The target is a CheY-like chemotaxis protein from Dyella. The binding site combines an exposed helical face with a neighboring loop and the start of another helix, and the binder is a nanobody of 112 residues.

Target sequence: MSAESPNADIGDQQPPRPRVLVVEDQDDVRAILCAMLEELGFEVMSAINADVAHALLAAGGRFDLLLTDVNMPGSFDGAQLAFLAREIDPNMMIVVASGRIDEAAGRLPADLSILRKPFGLEELVAVVGNRRHRPDEQASDVVA

Starting nanobody: EVQLVESGGGLVQAGGSLRLSCVASGISLENEALAWYRQPPGNERDWVATILRSRTSYADSVKGRFTVSRDNAKNTLYLQMNSLEPEDTATYYCWDYYNDIWGQGTLVTVSS

Predicted complex (target, then binder):
Amino acid sequence: MSAESPNADIGDQQPPRPRVLVVEDQDDVRAILCAMLEELGFEVMSAINADVAHALLAAGGRFDLLLTDVNMPGSFDGAQLAFLAREIDPNMMIVVASGRIDEAAGRLPADLSILRKPFGLEELVAVVGNRRHRPDEQASDVVA
Amino acid sequence: EVQLVESGGGLVQAGGSLRLSCVASGISLENEALAWYRQPPGNERDWVATILRSRTSYADSVKGRFTVSRDNAKNTLYLQMNSLEPEDTATYYCWDYYNDIWGQGTLVTVSS
Repeated sequence: MSAESPNADIGDQQPPRPRVLVVEDQDDVRAILCAMLEELGFEVMSAINADVAHALLAAGGRFDLLLTDVNMPGSFDGAQLAFLAREIDPNMMIVVASGRIDEAAGRLPADLSILRKPFGLEELVAVVGNRRHRPDEQASDVVA
Repeated sequence: EVQLVESGGGLVQAGGSLRLSCVASGISLENEALAWYRQPPGNERDWVATILRSRTSYADSVKGRFTVSRDNAKNTLYLQMNSLEPEDTATYYCWDYYNDIWGQGTLVTVSS
């Protein structure tokens, strides 16, 4: 009679992939953002507006990163979503994408990152490579 | 100067196949987010497909029939269109997201 040895699940373990919730109402832009974040190693879930995103968070969805557009149609916008997301998970990183950074200022919670659209992989890496919030100007101008 | 030039359009019967090309100059496509769009006669441009490196996504209307790909050595983006339907008749454009540059388009006509 052989005793069954306890085996750890030893396969080629990688650290768990960071999870991102991408909130963008335009299908083409959402596809691009999801592709960028997948290229950076994220497990990506997307939402077409702030209402869907909030429902996912309220239902217990956990993410390391929220990437949201500021101005979106719906019951509330991306700025309101950022406040609700902070209340639900104070440790989640929040990045706001905006074509007009100055219009987004003052409508957002403290200690989040803002990216000016359009942005590429390098700009995204500069912001999301840091797992902590950085309320700084890293999300300002994009250099090709 | 960054330019995108599409080619490969033409007349094809329903059920047929075409491959469109988009050749870039002035920019390397390798790390760009690129897309195909189409504009049916008398209508607005519709998103068709996106590629970034090896990652692709498609509009529901073309999934399973169209494949986007890129050849970095030729600096060329491709759209393979299979099982074409008359509803696929459109001018097809390629687009570079970061630079916001469009090609001039190539016409695809699918006859029944």

Residues are numbered sequentially along each chain, without an antibody numbering scheme. All structures and outcomes are computed rather than measured, each effect coming from a comparison of predicted interfaces.

At the start, the binder's A33 (CDR1), L52 (CDR2), W95 and Y97 (CDR3) cover a hydrophobic patch formed by target I32, A35, M36, P118 and L121, while binder Y98 rests on target F119. Acidic residues flank this patch. Framework Y37 and W47 meet target D28 on one side, and the CDR2 arginines R53 and R55 pair with target E39 on the other. Each mutant is made from, and compared with, the best design so far, called the reference.

## R53N

Of the starting design and the R53N mutant, the better predicted binder is the mutant. In CDR2, arginine forms a salt bridge with target E39, whereas asparagine lies against the same glutamate and hydrogen-bonds to it. Binder N31 also gains a contact with target L121. A compact polar group appears sufficient here and may let CDR1 settle closer. R53N is carried forward.

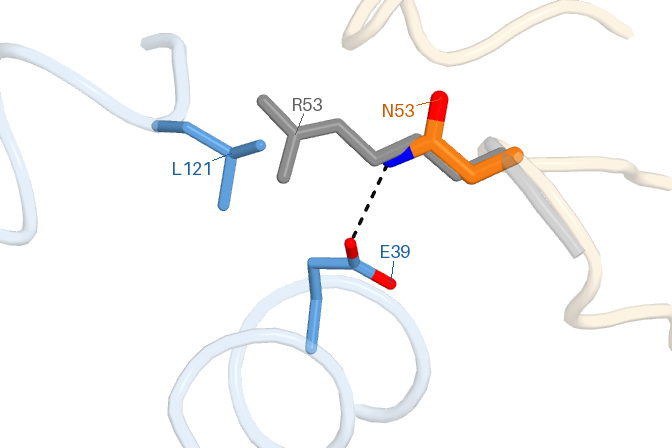
R53N near target E39 and L121, with the old side chain in gray, the new one in orange and target residues in blue. The close-ups each come from a single predicted structure, whose polar contacts are dashed; the text follows the consensus of the predictions, so the two can differ.

## N31D+N53L

The N31D+N53L mutant shows greatly reduced predicted binding. In CDR1, aspartate gives up the contact with target L121. In CDR2, leucine still touches target E39 but has no side-chain group to hydrogen-bond with it. Either loss could matter, and the pair does not separate them.

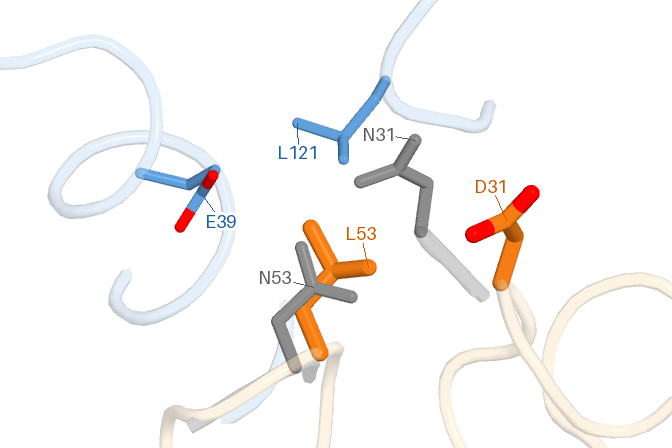
N31D+N53L beside target E39 and L121.

## N31S

After N31S, the nanobody is expected to bind far more loosely. N31 rests on target L121 in the reference, but the mutant cannot be placed reliably on the target. Serine may be too short to preserve that contact.

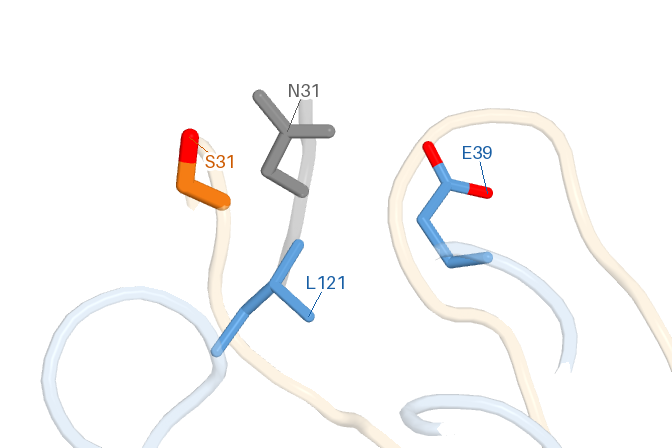
N31S with target E39 and L121.

## S57I

S57I is instructive because it severely impairs predicted binding. This CDR2 serine only grazes target A31, yet with isoleucine no dependable binding arrangement emerges. A bulky, branched side chain may not fit here, although so slight a contact explains little.

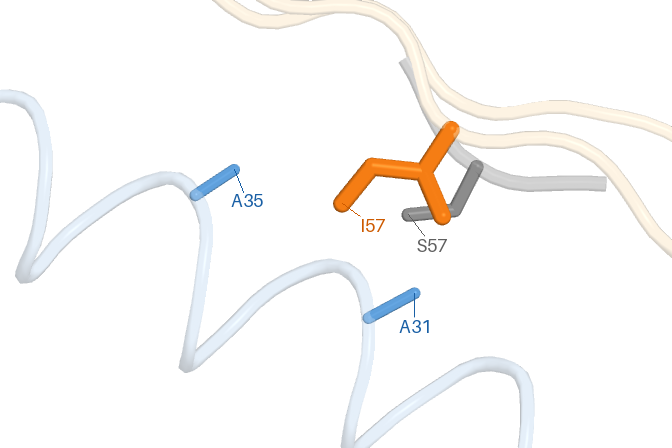
S57I near target A31 and A35.

## Y98L

After Y98L, predicted affinity is about level with the reference. There, Y98 of CDR3 touches target P118, F119 and E123 and hydrogen-bonds to E123. Leucine contacts F119 and G120 instead, and binder Y97 loses target M36. The bond to E123 thus seems dispensable, but with no clear gain, tyrosine stays.

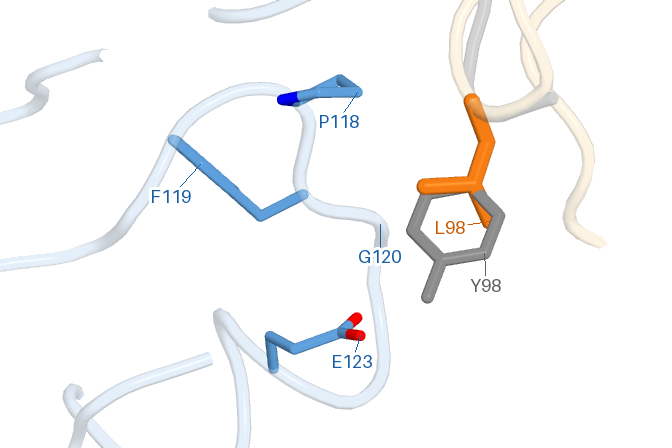
Y98L with target P118, F119, G120 and E123.

## L52F

Between the reference and the L52F mutant, the prediction strongly favors the reference. The CDR2 phenylalanine keeps target A35 and M36 but trades L121 for E39. Binder N31, Y97 and Y98 lose their respective contacts with target L121, M36 and P118, although Y97 gains a hydrogen bond to the target's F119 backbone. The larger ring probably shifts the surrounding interface.

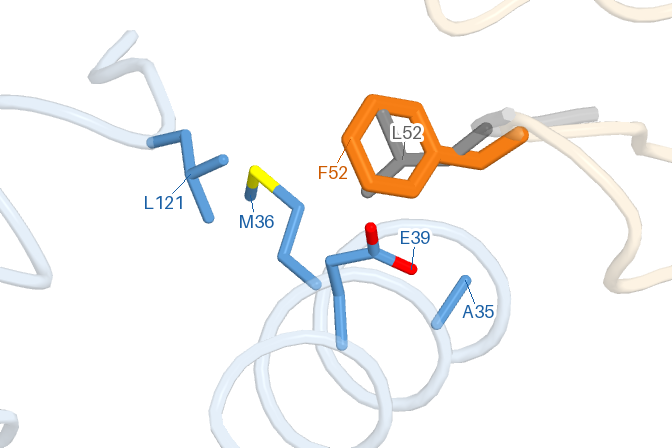
L52F among target A35, M36, E39 and L121.

## Y98W

The Y98W mutant shows much weaker modelled binding. Tyrosine lies against target P118, F119 and E123, while the tryptophan mutant has no well-defined placement. Since leucine is tolerated at this CDR3 position, the double ring may simply be too large.

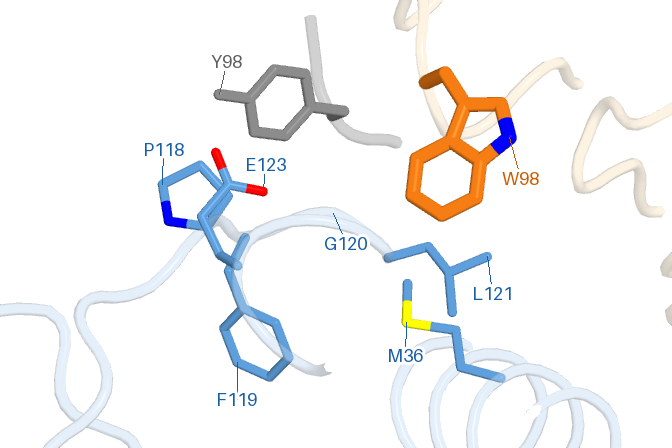
Y98W beside target M36, P118, F119 and E123.

## R55H

After R55H, the nanobody is predicted to bind more tightly. The CDR2 arginine forms salt bridges with target E38 and E39 and a hydrogen bond to the E38 backbone. Histidine keeps the packing against target A35, E38 and E39 and hydrogen-bonds to both glutamates, although binder L52 loses target L121. As at position 53, a shorter hydrogen-bonding side chain seems to suit this acidic edge. R55H joins R53N in the reference.

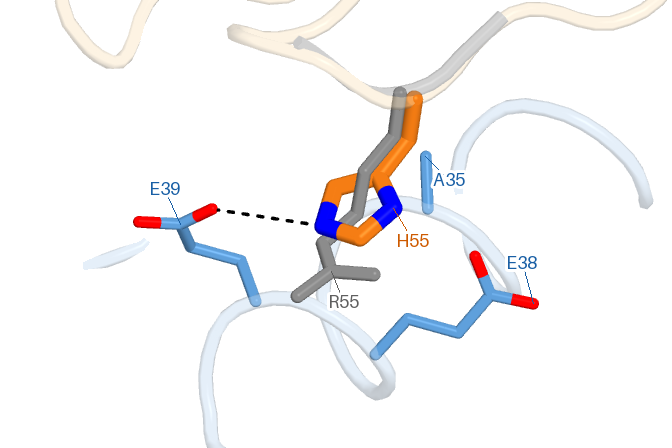
R55H against target A35, E38 and E39.

## L52Y+Y97E

L52Y+Y97E merits attention because it sharply lowers predicted binding. In the reference, binder L52 covers target A35 and M36, and binder Y97 covers I32, M36 and P118. The mutant yields no trustworthy complex. Crowding at 52, as suspected for phenylalanine, and a charge against the hydrophobic patch are both plausible causes.

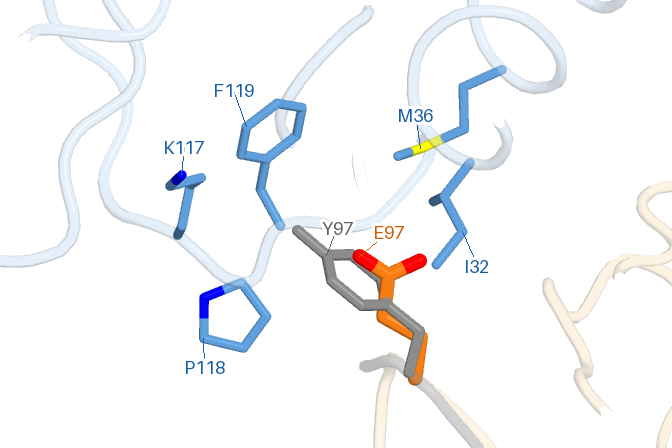
Y97E near target I32, M36 and P118, with the mutant laid onto the earlier design's pose.

## Y97F

After Y97F, the nanobody shows a large loss in predicted affinity. Without its hydroxyl, this CDR3 ring still touches target I32 and M36 but no longer reaches P118. Contact with the target loop may therefore matter, though the visible change is small for so large an effect.

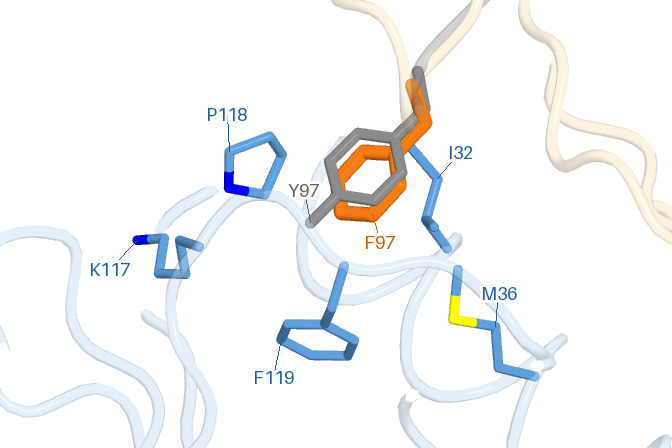
Y97F with target I32, M36, P118 and F119.

## N31D+Y97N

Of the reference and the N31D+Y97N mutant, neither is clearly the better predicted binder. Binder D31 keeps target L121 but sits near the like charge of target E39. Binder N97 retains I32, gives up M36 and P118, and hydrogen-bonds to the target's F119 backbone. That bond may offset the lost packing and any repulsion, but the effects cannot be separated. Neither replacement is kept.

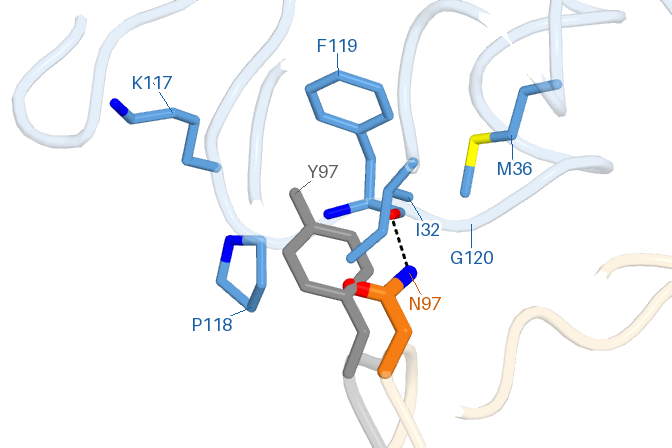
Y97N near target I32, M36, P118 and F119.

## Y97L

The Y97L mutant shows greatly reduced binding in the prediction, with no reliable position on the target. Leucine is hydrophobic but probably cannot span target I32, M36 and P118 as tyrosine does, and its side chain offers no hydrogen bond in exchange.

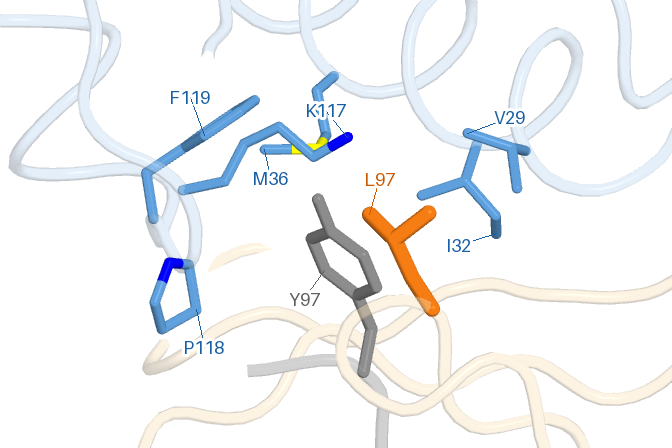
Y97L among target V29, I32, M36 and P118.

## N31G

After N31G, binding is expected to be much looser. With no side chain, this CDR1 position keeps only a marginal contact with target L121, and glycine may also make the loop more flexible. Together with N31S, the result suggests that shortening this residue is costly.

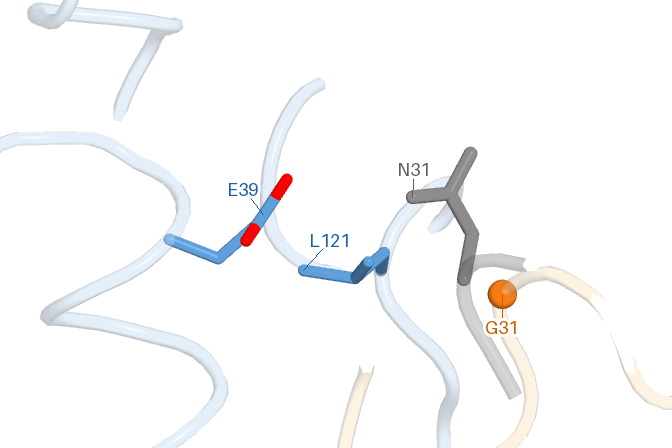
N31G beside target E39 and L121.

## A33I+L52A

A33I+L52A is informative because it greatly weakens predicted binding. It adds bulk where CDR1 already meets target I32 and removes bulk where CDR2 covers target A35 and M36. The mutant's placement is uncertain, so a clash at the first position and a cavity at the second remain conjectures.

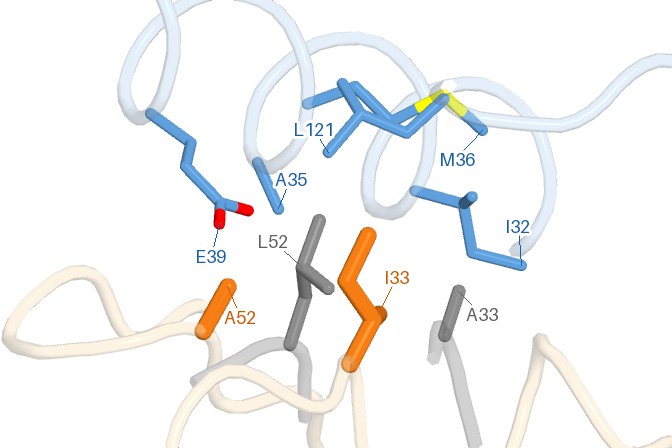
A33I+L52A with target I32, A35 and M36.

## H55Y

After H55Y, computed affinity falls below that of the reference. Tyrosine still lies against target A35 and E38, but it loses the contact with E39 and the hydrogen bonds to both glutamates. A new contact between binder T50 and target A31 apparently fails to compensate, which suggests that histidine contributes more than a flat ring.

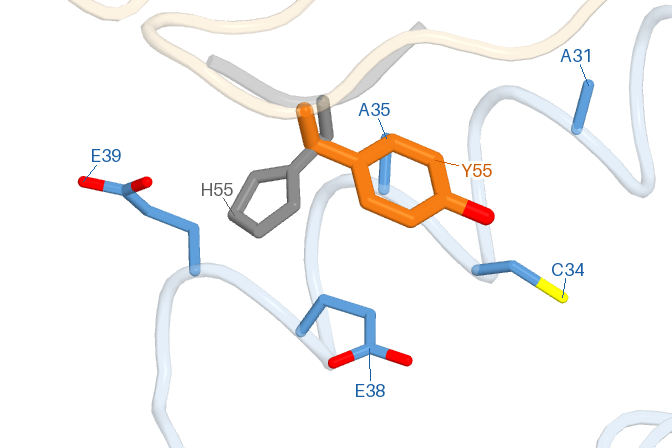
H55Y near target A31, A35, E38 and E39.

## S54R+Y97W

Of the reference and the S54R+Y97W mutant, the mutant is the better predicted binder. In CDR3, tryptophan keeps target I32 and P118, releases M36, adds V29 and K117, and hydrogen-bonds to the F119 backbone. CDR2 position 54 makes no lasting target contact as either serine or arginine. The contacts point to W97, whose indole combines a broad surface with an NH donor, but neither replacement is tested alone. Both enter the reference.

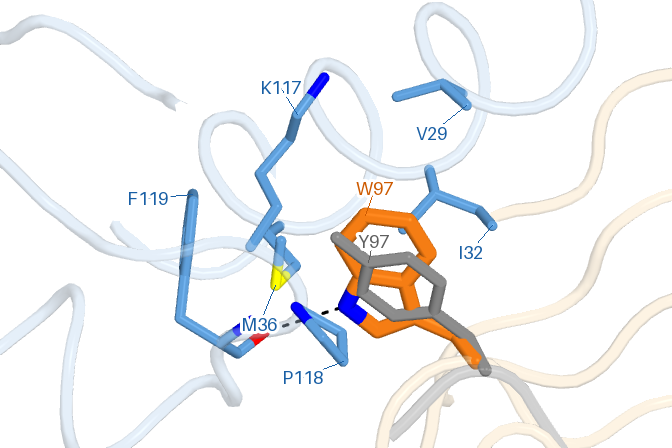
Y97W among target V29, I32, K117, P118 and F119.

## N31D+Y98F

The N31D+Y98F mutant shows a steep drop in predicted binding. Binder D31 loses target L121 and lies near the negative charge of target E39. Binder position 98 moves from target F119 and G120 to M36, G120 and L121, while binder A33 and W95 both lose target I32. Either replacement, or both, may be disturbing the central packing.

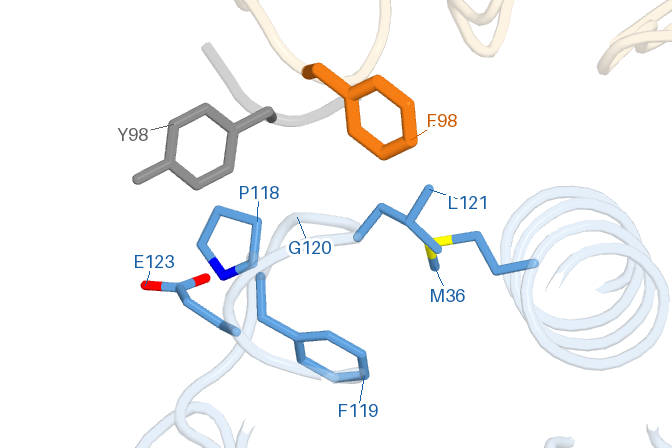
Y98F with target M36, F119, G120 and L121.

## N31K+R54F

After N31K+R54F, the nanobody is predicted to bind far more loosely. The CDR1 lysine only brushes target L121, and binder A33 loses target I32. Position 54 still has no stable partner on the target. The visible losses lie in CDR1, but a contribution from R54F cannot be excluded, and both replacements are dropped.

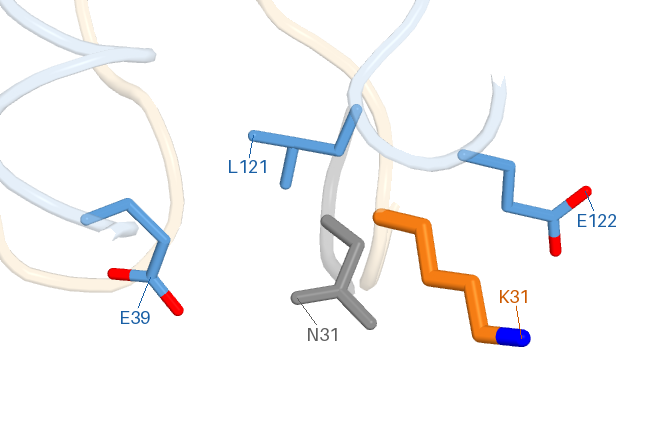
N31K near target E39, L121 and E122.

## The resulting design

The best design overall carries R53N+S54R+R55H+Y97W. It is predicted to bind far better than the starting nanobody, and its interface is modelled with confidence.

Final sequence: EVQLVESGGGLVQAGGSLRLSCVASGISLENEALAWYRQPPGNERDWVATILNRHTSYADSVKGRFTVSRDNAKNTLYLQMNSLEPEDTATYYCWDWYNDIWGQGTLVTVSS

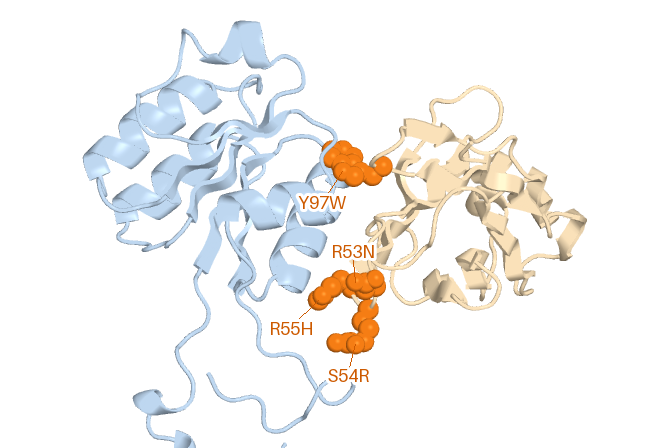
The whole final complex, with the target in pale blue, the binder in pale orange and the side chains of R53N+S54R+R55H+Y97W as orange spheres.

The predictions favor a closely fitted hydrophobic center with polar edges. Binder A33, T50, W95 and W97 surround target I32, and binder L52 covers A35 and M36. At one edge, framework Y37 hydrogen-bonds to target D28, with W47 packed alongside. At the other, target E38 and E39 are better served by compact hydrogen-bonding residues, N53 and H55, than by arginines.

Binder position 97 appears to need a side chain that touches I32 and also engages the target loop through P118 or the F119 backbone, as tryptophan does. Position 98 accepts tyrosine or leucine against target F119, and position 31 is best left as asparagine against target L121.

The predictions argue against shortening N31, and against phenylalanine at 52, tyrosine at 55, isoleucine at 57, phenylalanine or leucine at 97, and tryptophan at 98. Added hydrophobicity alone is not rewarded: the favored side chains fit the central patch in size and offer hydrogen bonds at its borders.